Single-residue swaps in a nanobody directed at an ArnR1-like winged helix-turn-helix protein

The surface covered by the nanobody was mostly helical. It combined a hydrophobic patch of leucine, isoleucine, alanine and phenylalanine with acidic residues from near the N-terminus and lysines from the middle of the chain. It belonged to an ArnR1-like winged helix-turn-helix domain-containing protein from Chlamydiota, of which the sequence used may represent a single domain. All structures, and every verdict on whether a swap strengthened, weakened or maintained binding, were computed rather than measured.

Target sequence: MSHKAHTADERFIICAYQALEALNDKEAPLNFYQVGEKAGITHKGVKAICKLLIQANFIKKISDEEIYLTQNGEQLALRLLDE

Starting nanobody: EVQLVESGGGLVQPGGSLTLSCAASGFELNGIMKAWYRQAPGKKRELVAGIFFIRLYFYMDSVKGRFTISRDNAKNSVYLQMNSLRAEDTAVYYCATLDPKQNDDDNKDDGLLWGQGTLVTVSS

Predicted structure:
Amino acid sequence: MSHKAHTADERFIICAYQALEALNDKEAPLNFYQVGEKAGITHKGVKAICKLLIQANFIKKISDEEIYLTQNGEQLALRLLDE
Amino acid sequence: EVQLVESGGGLVQPGGSLTLSCAASGFELNGIMKAWYRQAPGKKRELVAGIFFIRLYFYMDSVKGRFTISRDNAKNSVYLQMNSLRAEDTAVYYCATLDPKQNDDDNKDDGLLWGQGTLVTVSS
Repeated sequence: MSHKAHTADERFIICAYQALEALNDKEAPLNFYQVGEKAGITHKGVKAICKLLIQANFIKKISDEEIYLTQNGEQLALRLLDE
Repeated sequence: EVQLVESGGGLVQPGGSLTLSCAASGFELNGIMKAWYRQAPGKKRELVAGIFFIRLYFYMDSVKGRFTISRDNAKNSVYLQMNSLRAEDTAVYYCATLDPKQNDDDNKDDGLLWGQGTLVTVSS
């Protein structure tokens, strides 16, 4: 095994990036509860993670349940996947 | 029973330094997103610095190169070293983490655990 277990925030950003790759649209809106579920995060946990990631400009909130991944978020996801 | 307690605020002259401390009790900080926020009078609370993704250190643009967030997992603490302080850094500084307890109370909950705040005043 060549990688470590990821923390909740790491799993969230990776899952968000992978969802965009599956859609072939890096600017697609994502439902952050669905991303959180794929990442194994509770609904309350995902709200807290998103608040922090929005404020740190890794994601941008579009609506009550939707986000975009920013360029900063994409670069972070690529770094985490390269590890 | 879970809480965050900030300390280290005070009055300092421009160009001076302060170290803020935040000790967690009732849960472990290791592996949890942790951050310092600040709120100046009449302004919204803003994220100053954070430790995300175990090792990613975030800083707002105006504090880069002057502030350093760090952690000591053995002391269950997070720190903010503030150097080259300016008047615009005057604020109440808050420590925040992901809340280790999840409540069903929908009306109270941003999912973060907050400390009480510590006042930093930068004045000549």

Residues were numbered sequentially along each chain, without an antibody numbering scheme. In the starting model, binder M33 in CDR1 lay against target D9, I49 and L52. The binder's CDR2 residues F52, F53, I54, L56 and F58 covered an area that included target D9, I13, L53, A56 and F58. Framework residues Y37 and L47 met target Q55, while L98, D110 and L112 in CDR3 faced target A48, I49 and K51. Each round made one swap in the best design so far and was judged against that design.

(1) The CDR3 swap N107R ranked higher than the starting design and was carried forward. Neither asparagine nor arginine held a steady contact with the target. Elsewhere, binder I54 gained packing against target E10, binder D99 met target K44, and binder D109 formed a backbone hydrogen bond with target K47. The benefit may therefore have been indirect, perhaps through a change in how the loop lay.

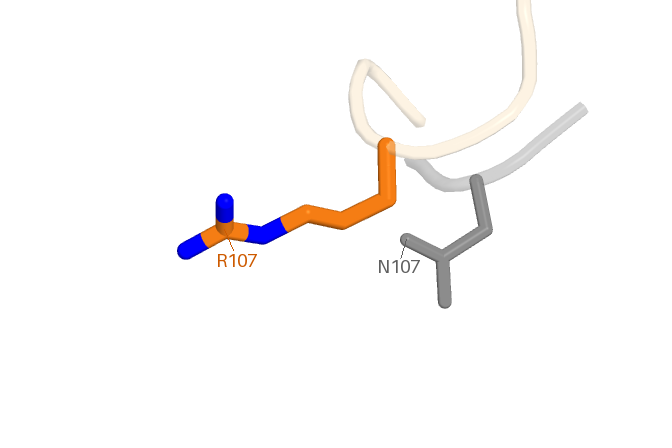
N107R, with the old side chain in gray and the new one in orange; target residues, blue in the close-ups, were too distant to be drawn here. These views use one predicted model apiece and draw its polar contacts as dashes; only those that persist from model to model count as bonds in the text.

(2) L112Y, also in CDR3, ranked far lower and was discarded. The leucine had rested against target A48 and K51, whereas the tyrosine variant could not be placed on the target with confidence. A longer, rigid ring ending in a hydroxyl group may have been hard to accommodate so close to the helix.

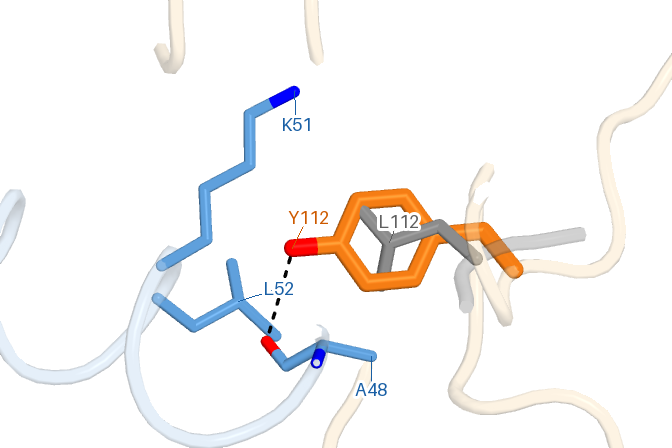
Binder swap L112Y beside target A48, K51 and L52.

(3) With I54P in CDR2, the design ranked far below the best so far. Isoleucine had packed against target T7 and E10, but proline only grazed E10. Binder F53 also lost target I13, and binder M33 lost target L53. Proline restricts the backbone and lacks an amide hydrogen, so it plausibly distorted the loop and disturbed the neighbouring packing.

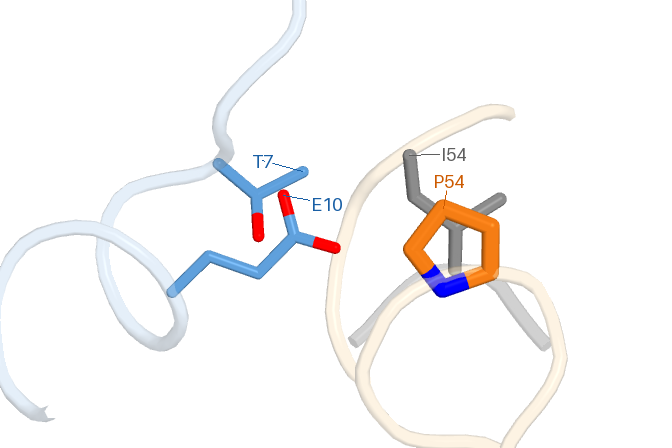
I54P shown with target T7 and E10.

(4) G111D in CDR3 lowered the ranking sharply. The glycine had only brushed target K44 and A48, yet with aspartate no reliable complex was obtained, despite the nearby lysine as a possible charge partner. Glycine may have mattered because it left room for a close approach, or because it allowed a backbone shape that other residues disfavor.

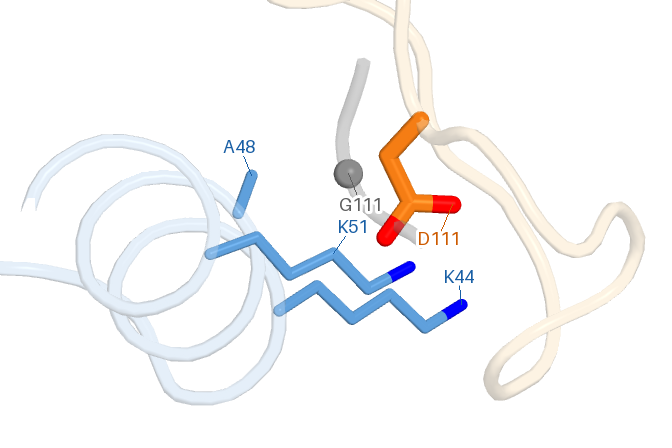
G111D near target K44, A48 and K51.

(5) The CDR2 variant F52M ranked lower and was not kept. Phenylalanine had lain on target L52 and A56; methionine retained L52 and exchanged A56 for target L53 and F58. Meanwhile binder M33, L56 and L98 lost their contacts with target L53, L76 and A48, respectively. The flexible chain seemed to find hydrophobic partners of its own while supporting the surrounding interface less well than the ring had.

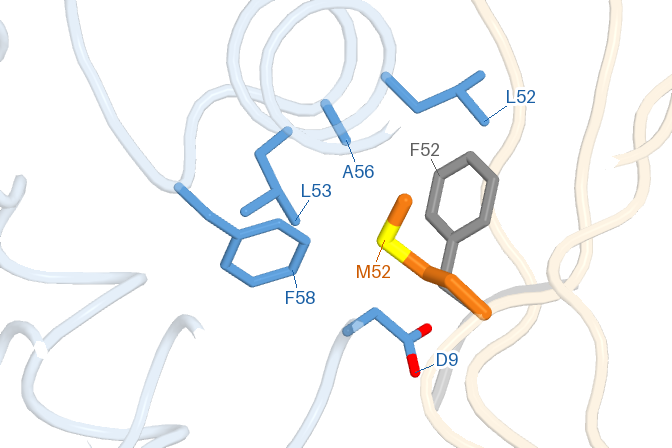
F52M among target D9, L52, L53, A56 and F58.

(6) K101W in CDR3 ranked much lower. The lysine had made a backbone hydrogen bond with target K44, while tryptophan found no lasting contact. Binder D99 and D109 also came away from target K44, and D109 lost its hydrogen bond to target K47. These losses suggested that the bulky ring had displaced a stretch of the loop from the target's lysines.

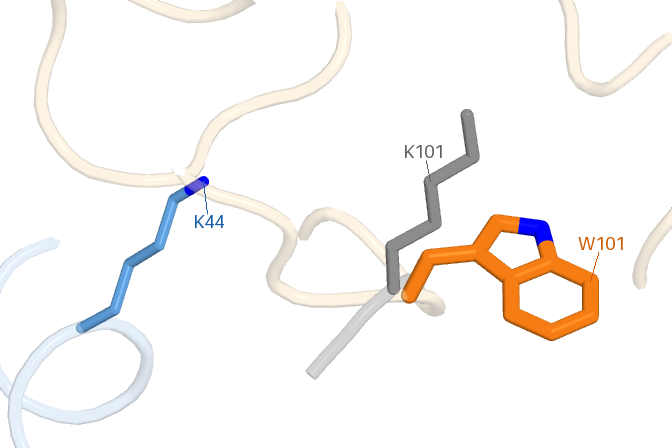
Binder swap K101W with target K44.

(7) A far lower ranking followed the CDR3 swap L98N. Leucine had packed against target A48 and I49, and the asparagine variant had no dependable binding pose. The two side chains are broadly similar in size, so polarity was the likelier cause: an amide facing these nonpolar residues would give up water without gaining good hydrogen bonds.

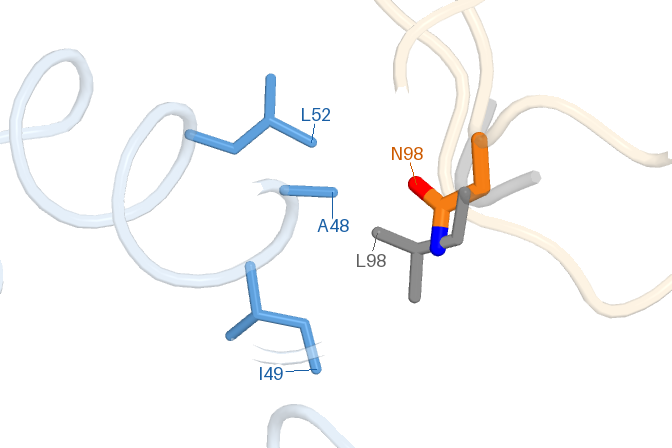
L98N beside target A48, I49 and L52.

(8) F53L in CDR2 ranked far lower. The phenylalanine had reached across target D9, E10, I13, L53, F58 and L76, with a backbone hydrogen bond to D9. With leucine, the placement of the nanobody became uncertain. Hydrophobic character alone was apparently insufficient, and the broad aromatic ring was probably needed to span residues from such distant parts of the target sequence.

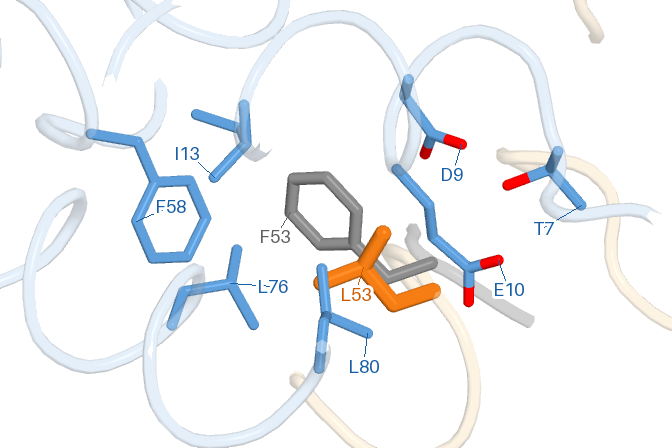
F53L with surrounding target residues, including D9, E10, I13, F58 and L76.

(9) Introducing D110W into CDR3 sent the design far down the ranking. Aspartate had formed a salt bridge with target K51, and no trustworthy pose emerged for tryptophan. The swap both removed a complementary charge and added considerable bulk, and this round could not separate the two effects.

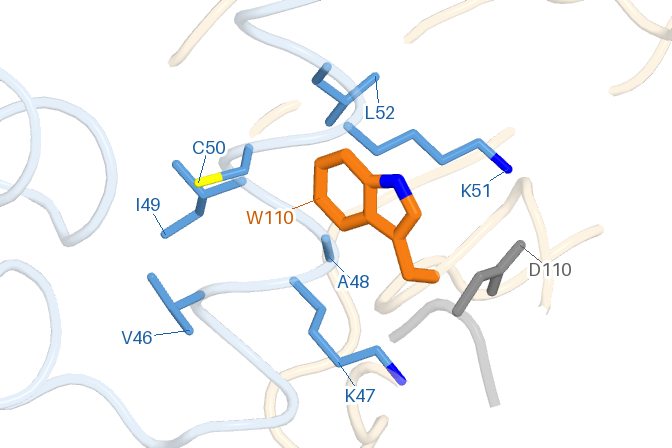
D110W laid onto the earlier design's pose, with target residues including K47, A48 and K51.

(10) G111Q ranked far lower than the best design so far. The CDR3 glycine had sat lightly against target K44 and A48, and the glutamine variant could not be positioned reliably. Because glutamine is neutral, the earlier result with aspartate was unlikely to reflect charge alone. Crowding or lost backbone freedom fitted both cases.

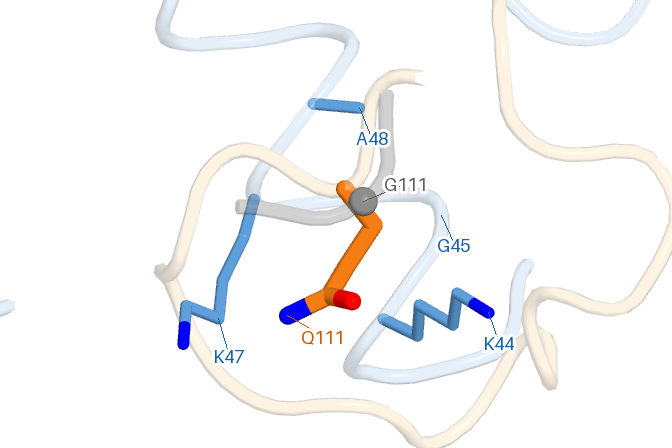
G111Q superimposed on the earlier design's pose, with target K44, G45, K47 and A48.

(11) With L56F in CDR2, the design ranked higher and became the best so far, now carrying this swap alongside N107R. Leucine had touched target F58 and L76, whereas the new phenylalanine packed only against target F58 in this round's model. Contact between two aromatic rings may have given a better fit, although no additional partner appeared to account for the gain.

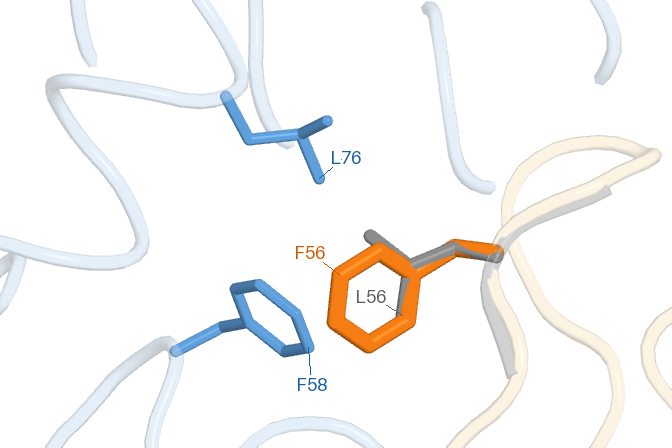
L56F beside target F58 and L76.

(12) The CDR1 swap M33L ranked much lower. Methionine had contacted target D9, I49, L52 and L53, of which leucine kept only D9 and L52. New packing of binder L47 against target L52, and of binder L98 against target G45, did not compensate. The long, unbranched methionine probably reached into the hydrophobic patch in a way that the branched leucine could not.

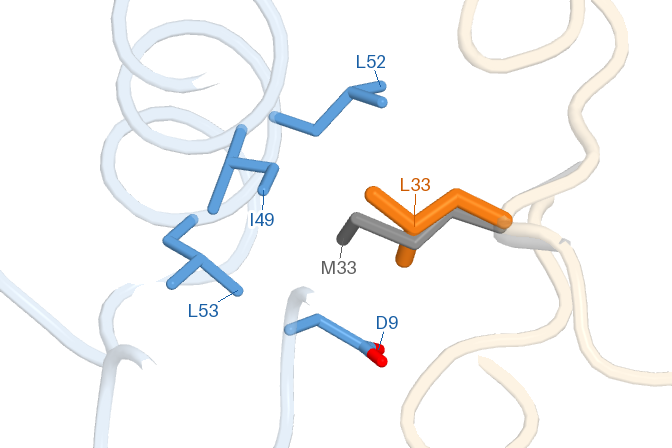
M33L with target D9, I49, L52 and L53.

(13) G111V in CDR3 fell far below the best design so far. The glycine's slight contact with target K44 and A48 gave way to a complex that could not be modelled with confidence. Acidic, neutral polar and hydrophobic replacements had now fared alike, pointing to a need for glycine's small size or conformational freedom.

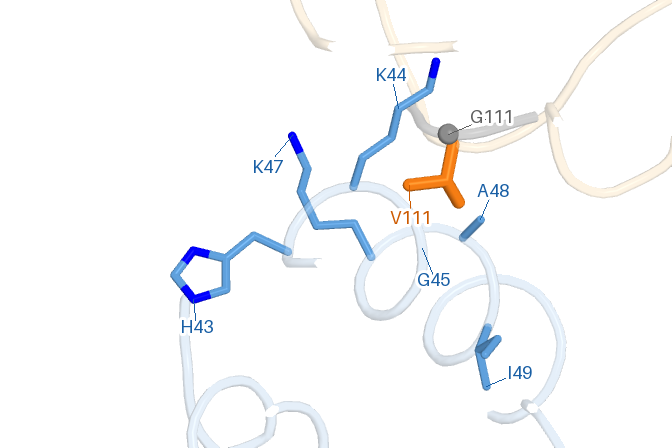
G111V laid onto the earlier design's pose, with target residues including K44, G45 and A48.

(14) K101R in CDR3 raised the ranking and was retained with N107R and L56F. Arginine preserved the backbone hydrogen bond to target K44 that lysine had made, so the contacts did not explain the improvement. Taken with the tryptophan result, the round suggested that a long, flexible, positively charged side chain suited this part of the loop.

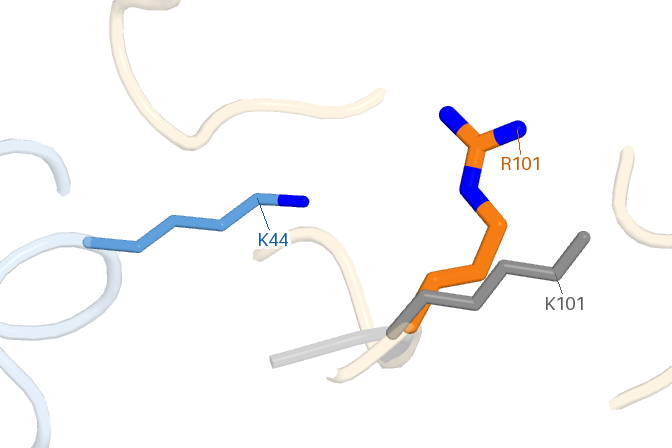
K101R next to target K44.

(15) The CDR3 variant D110V ranked far lower. In the best design so far, the aspartate formed both the salt bridge to target K51 and a main-chain to main-chain hydrogen bond with target A48. Valine yielded no reliable pose. Since it is much smaller than tryptophan, loss of the carboxylate was a more plausible shared explanation than bulk.

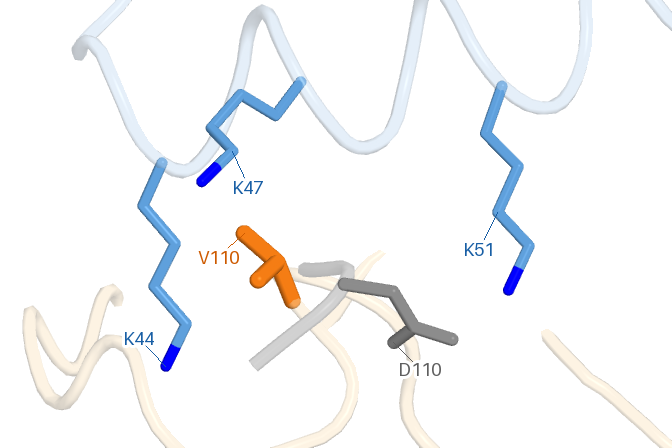
D110V near target K44, K47 and K51.

(16) K108D in CDR3 left the ranking about the same and was not adopted. Neither residue made a persistent contact with the target. Tolerance of a full charge reversal was consistent with a side chain facing solvent, and suggested that extra negative charge offered little without a partner in reach.

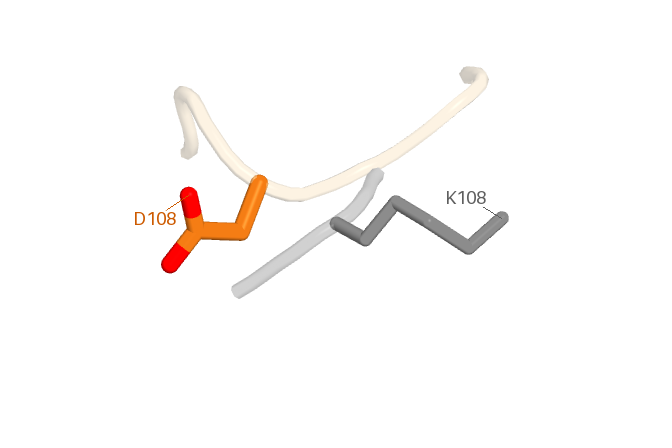
K108D, with no target residue near enough to be drawn.

(17) With M33T in CDR1, the ranking dropped steeply. Methionine had lain against target D9, I49, L52 and L53, but the threonine variant had no well-defined position on the target. Threonine is short, branched and partly polar, and like leucine it presumably lacked the reach required here.

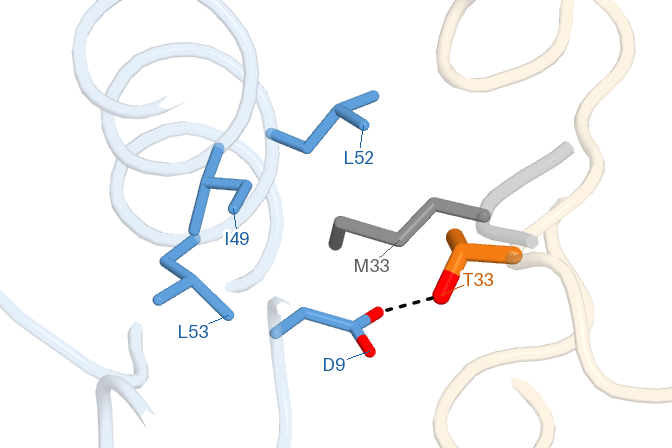
M33T among target D9, I49, L52 and L53.

(18) L112I in CDR3 ranked lower and was set aside. Isoleucine kept the leucine's contacts with target A48, K51 and L52, but framework residue Y37 of the binder lost its packing against target L52. Moving the branch point nearer the backbone may have altered the local fit, though at less cost than introducing tyrosine.

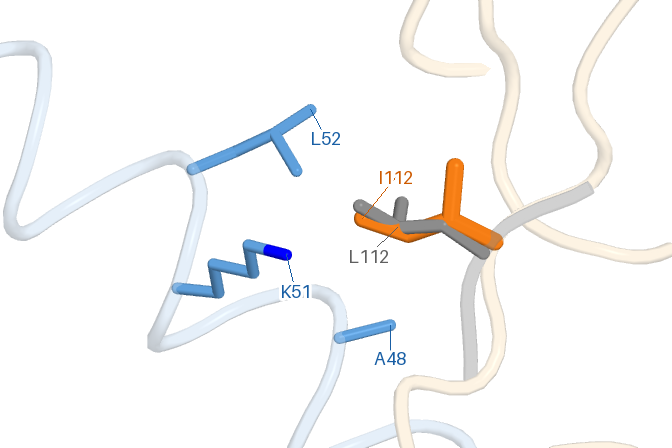
L112I beside target A48, K51 and L52.

(19) The CDR1 swap N30R ranked roughly level with the best design so far, which stayed unchanged. Neither asparagine nor arginine engaged the target steadily, so the added length and positive charge apparently had little bearing on the interface.

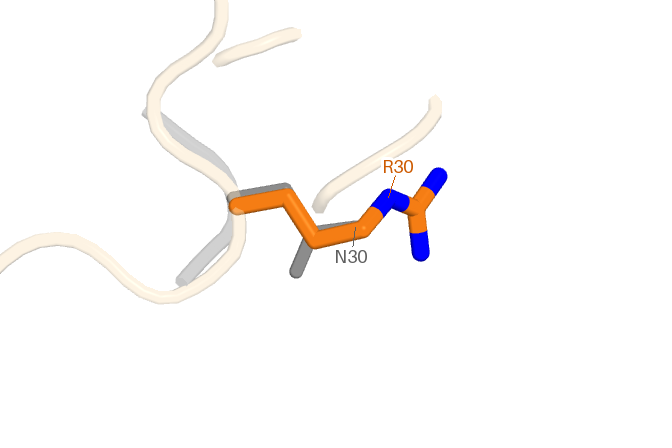
N30R, with no target residue close enough to appear.

The best design overall was that of round 14, which combined N107R, L56F and K101R. It ranked far higher than the starting nanobody, and its interface was predicted with confidence.

Final nanobody: EVQLVESGGGLVQPGGSLTLSCAASGFELNGIMKAWYRQAPGKKRELVAGIFFIRFYFYMDSVKGRFTISRDNAKNSVYLQMNSLRAEDTAVYYCATLDPRQNDDDRKDDGLLWGQGTLVTVSS

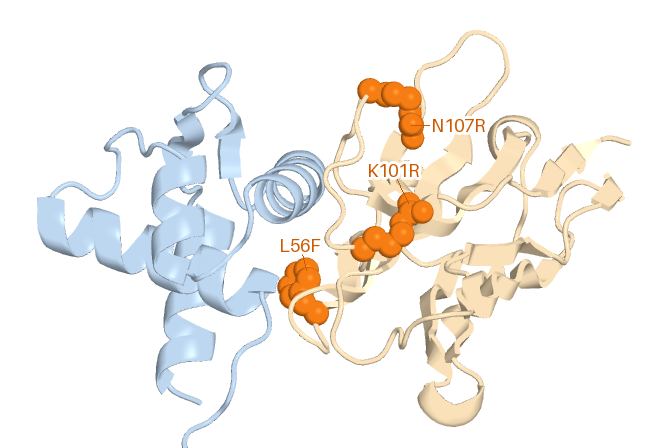
The whole final complex, with the target in pale blue, the binder in pale orange and the side chains that differ from the start as orange spheres.

Taken together, the predictions favored a binder that fitted the target's hydrophobic patch with side chains of particular shapes. Binder position 53 called for an aromatic ring spanning target I13, L53, F58 and L76, and position 33 for a long, unbranched methionine reaching target I49 and L53. Phenylalanine was preferred at binder positions 52 and 56, the latter lying against both target F58 and L76 in the final model. Leucine was preferred at binder positions 98 and 112, beside target A48. Isoleucine at binder position 54 covered target T7 and E10, and binder Y37, which was never varied, hydrogen-bonded to target Q55.

Along the target's lysines, the predictions favored a closely fitting CDR3 with well-placed acidic residues. Binder D110 paired with target K51, and binder D99 and D109, though untested, formed salt bridges with target K44. The loop fared best with glycine at 111 and arginine at 101 and 107, the arginines probably acting indirectly. Binder positions 30 and 108 each tolerated the one swap tried. For predicted binding, the changes to avoid were a side chain at binder position 111, loss of the acid at 110, a polar residue at 98, proline at 54, large aromatics at 101 or 112, and shorter, branched replacements at 33 or 53.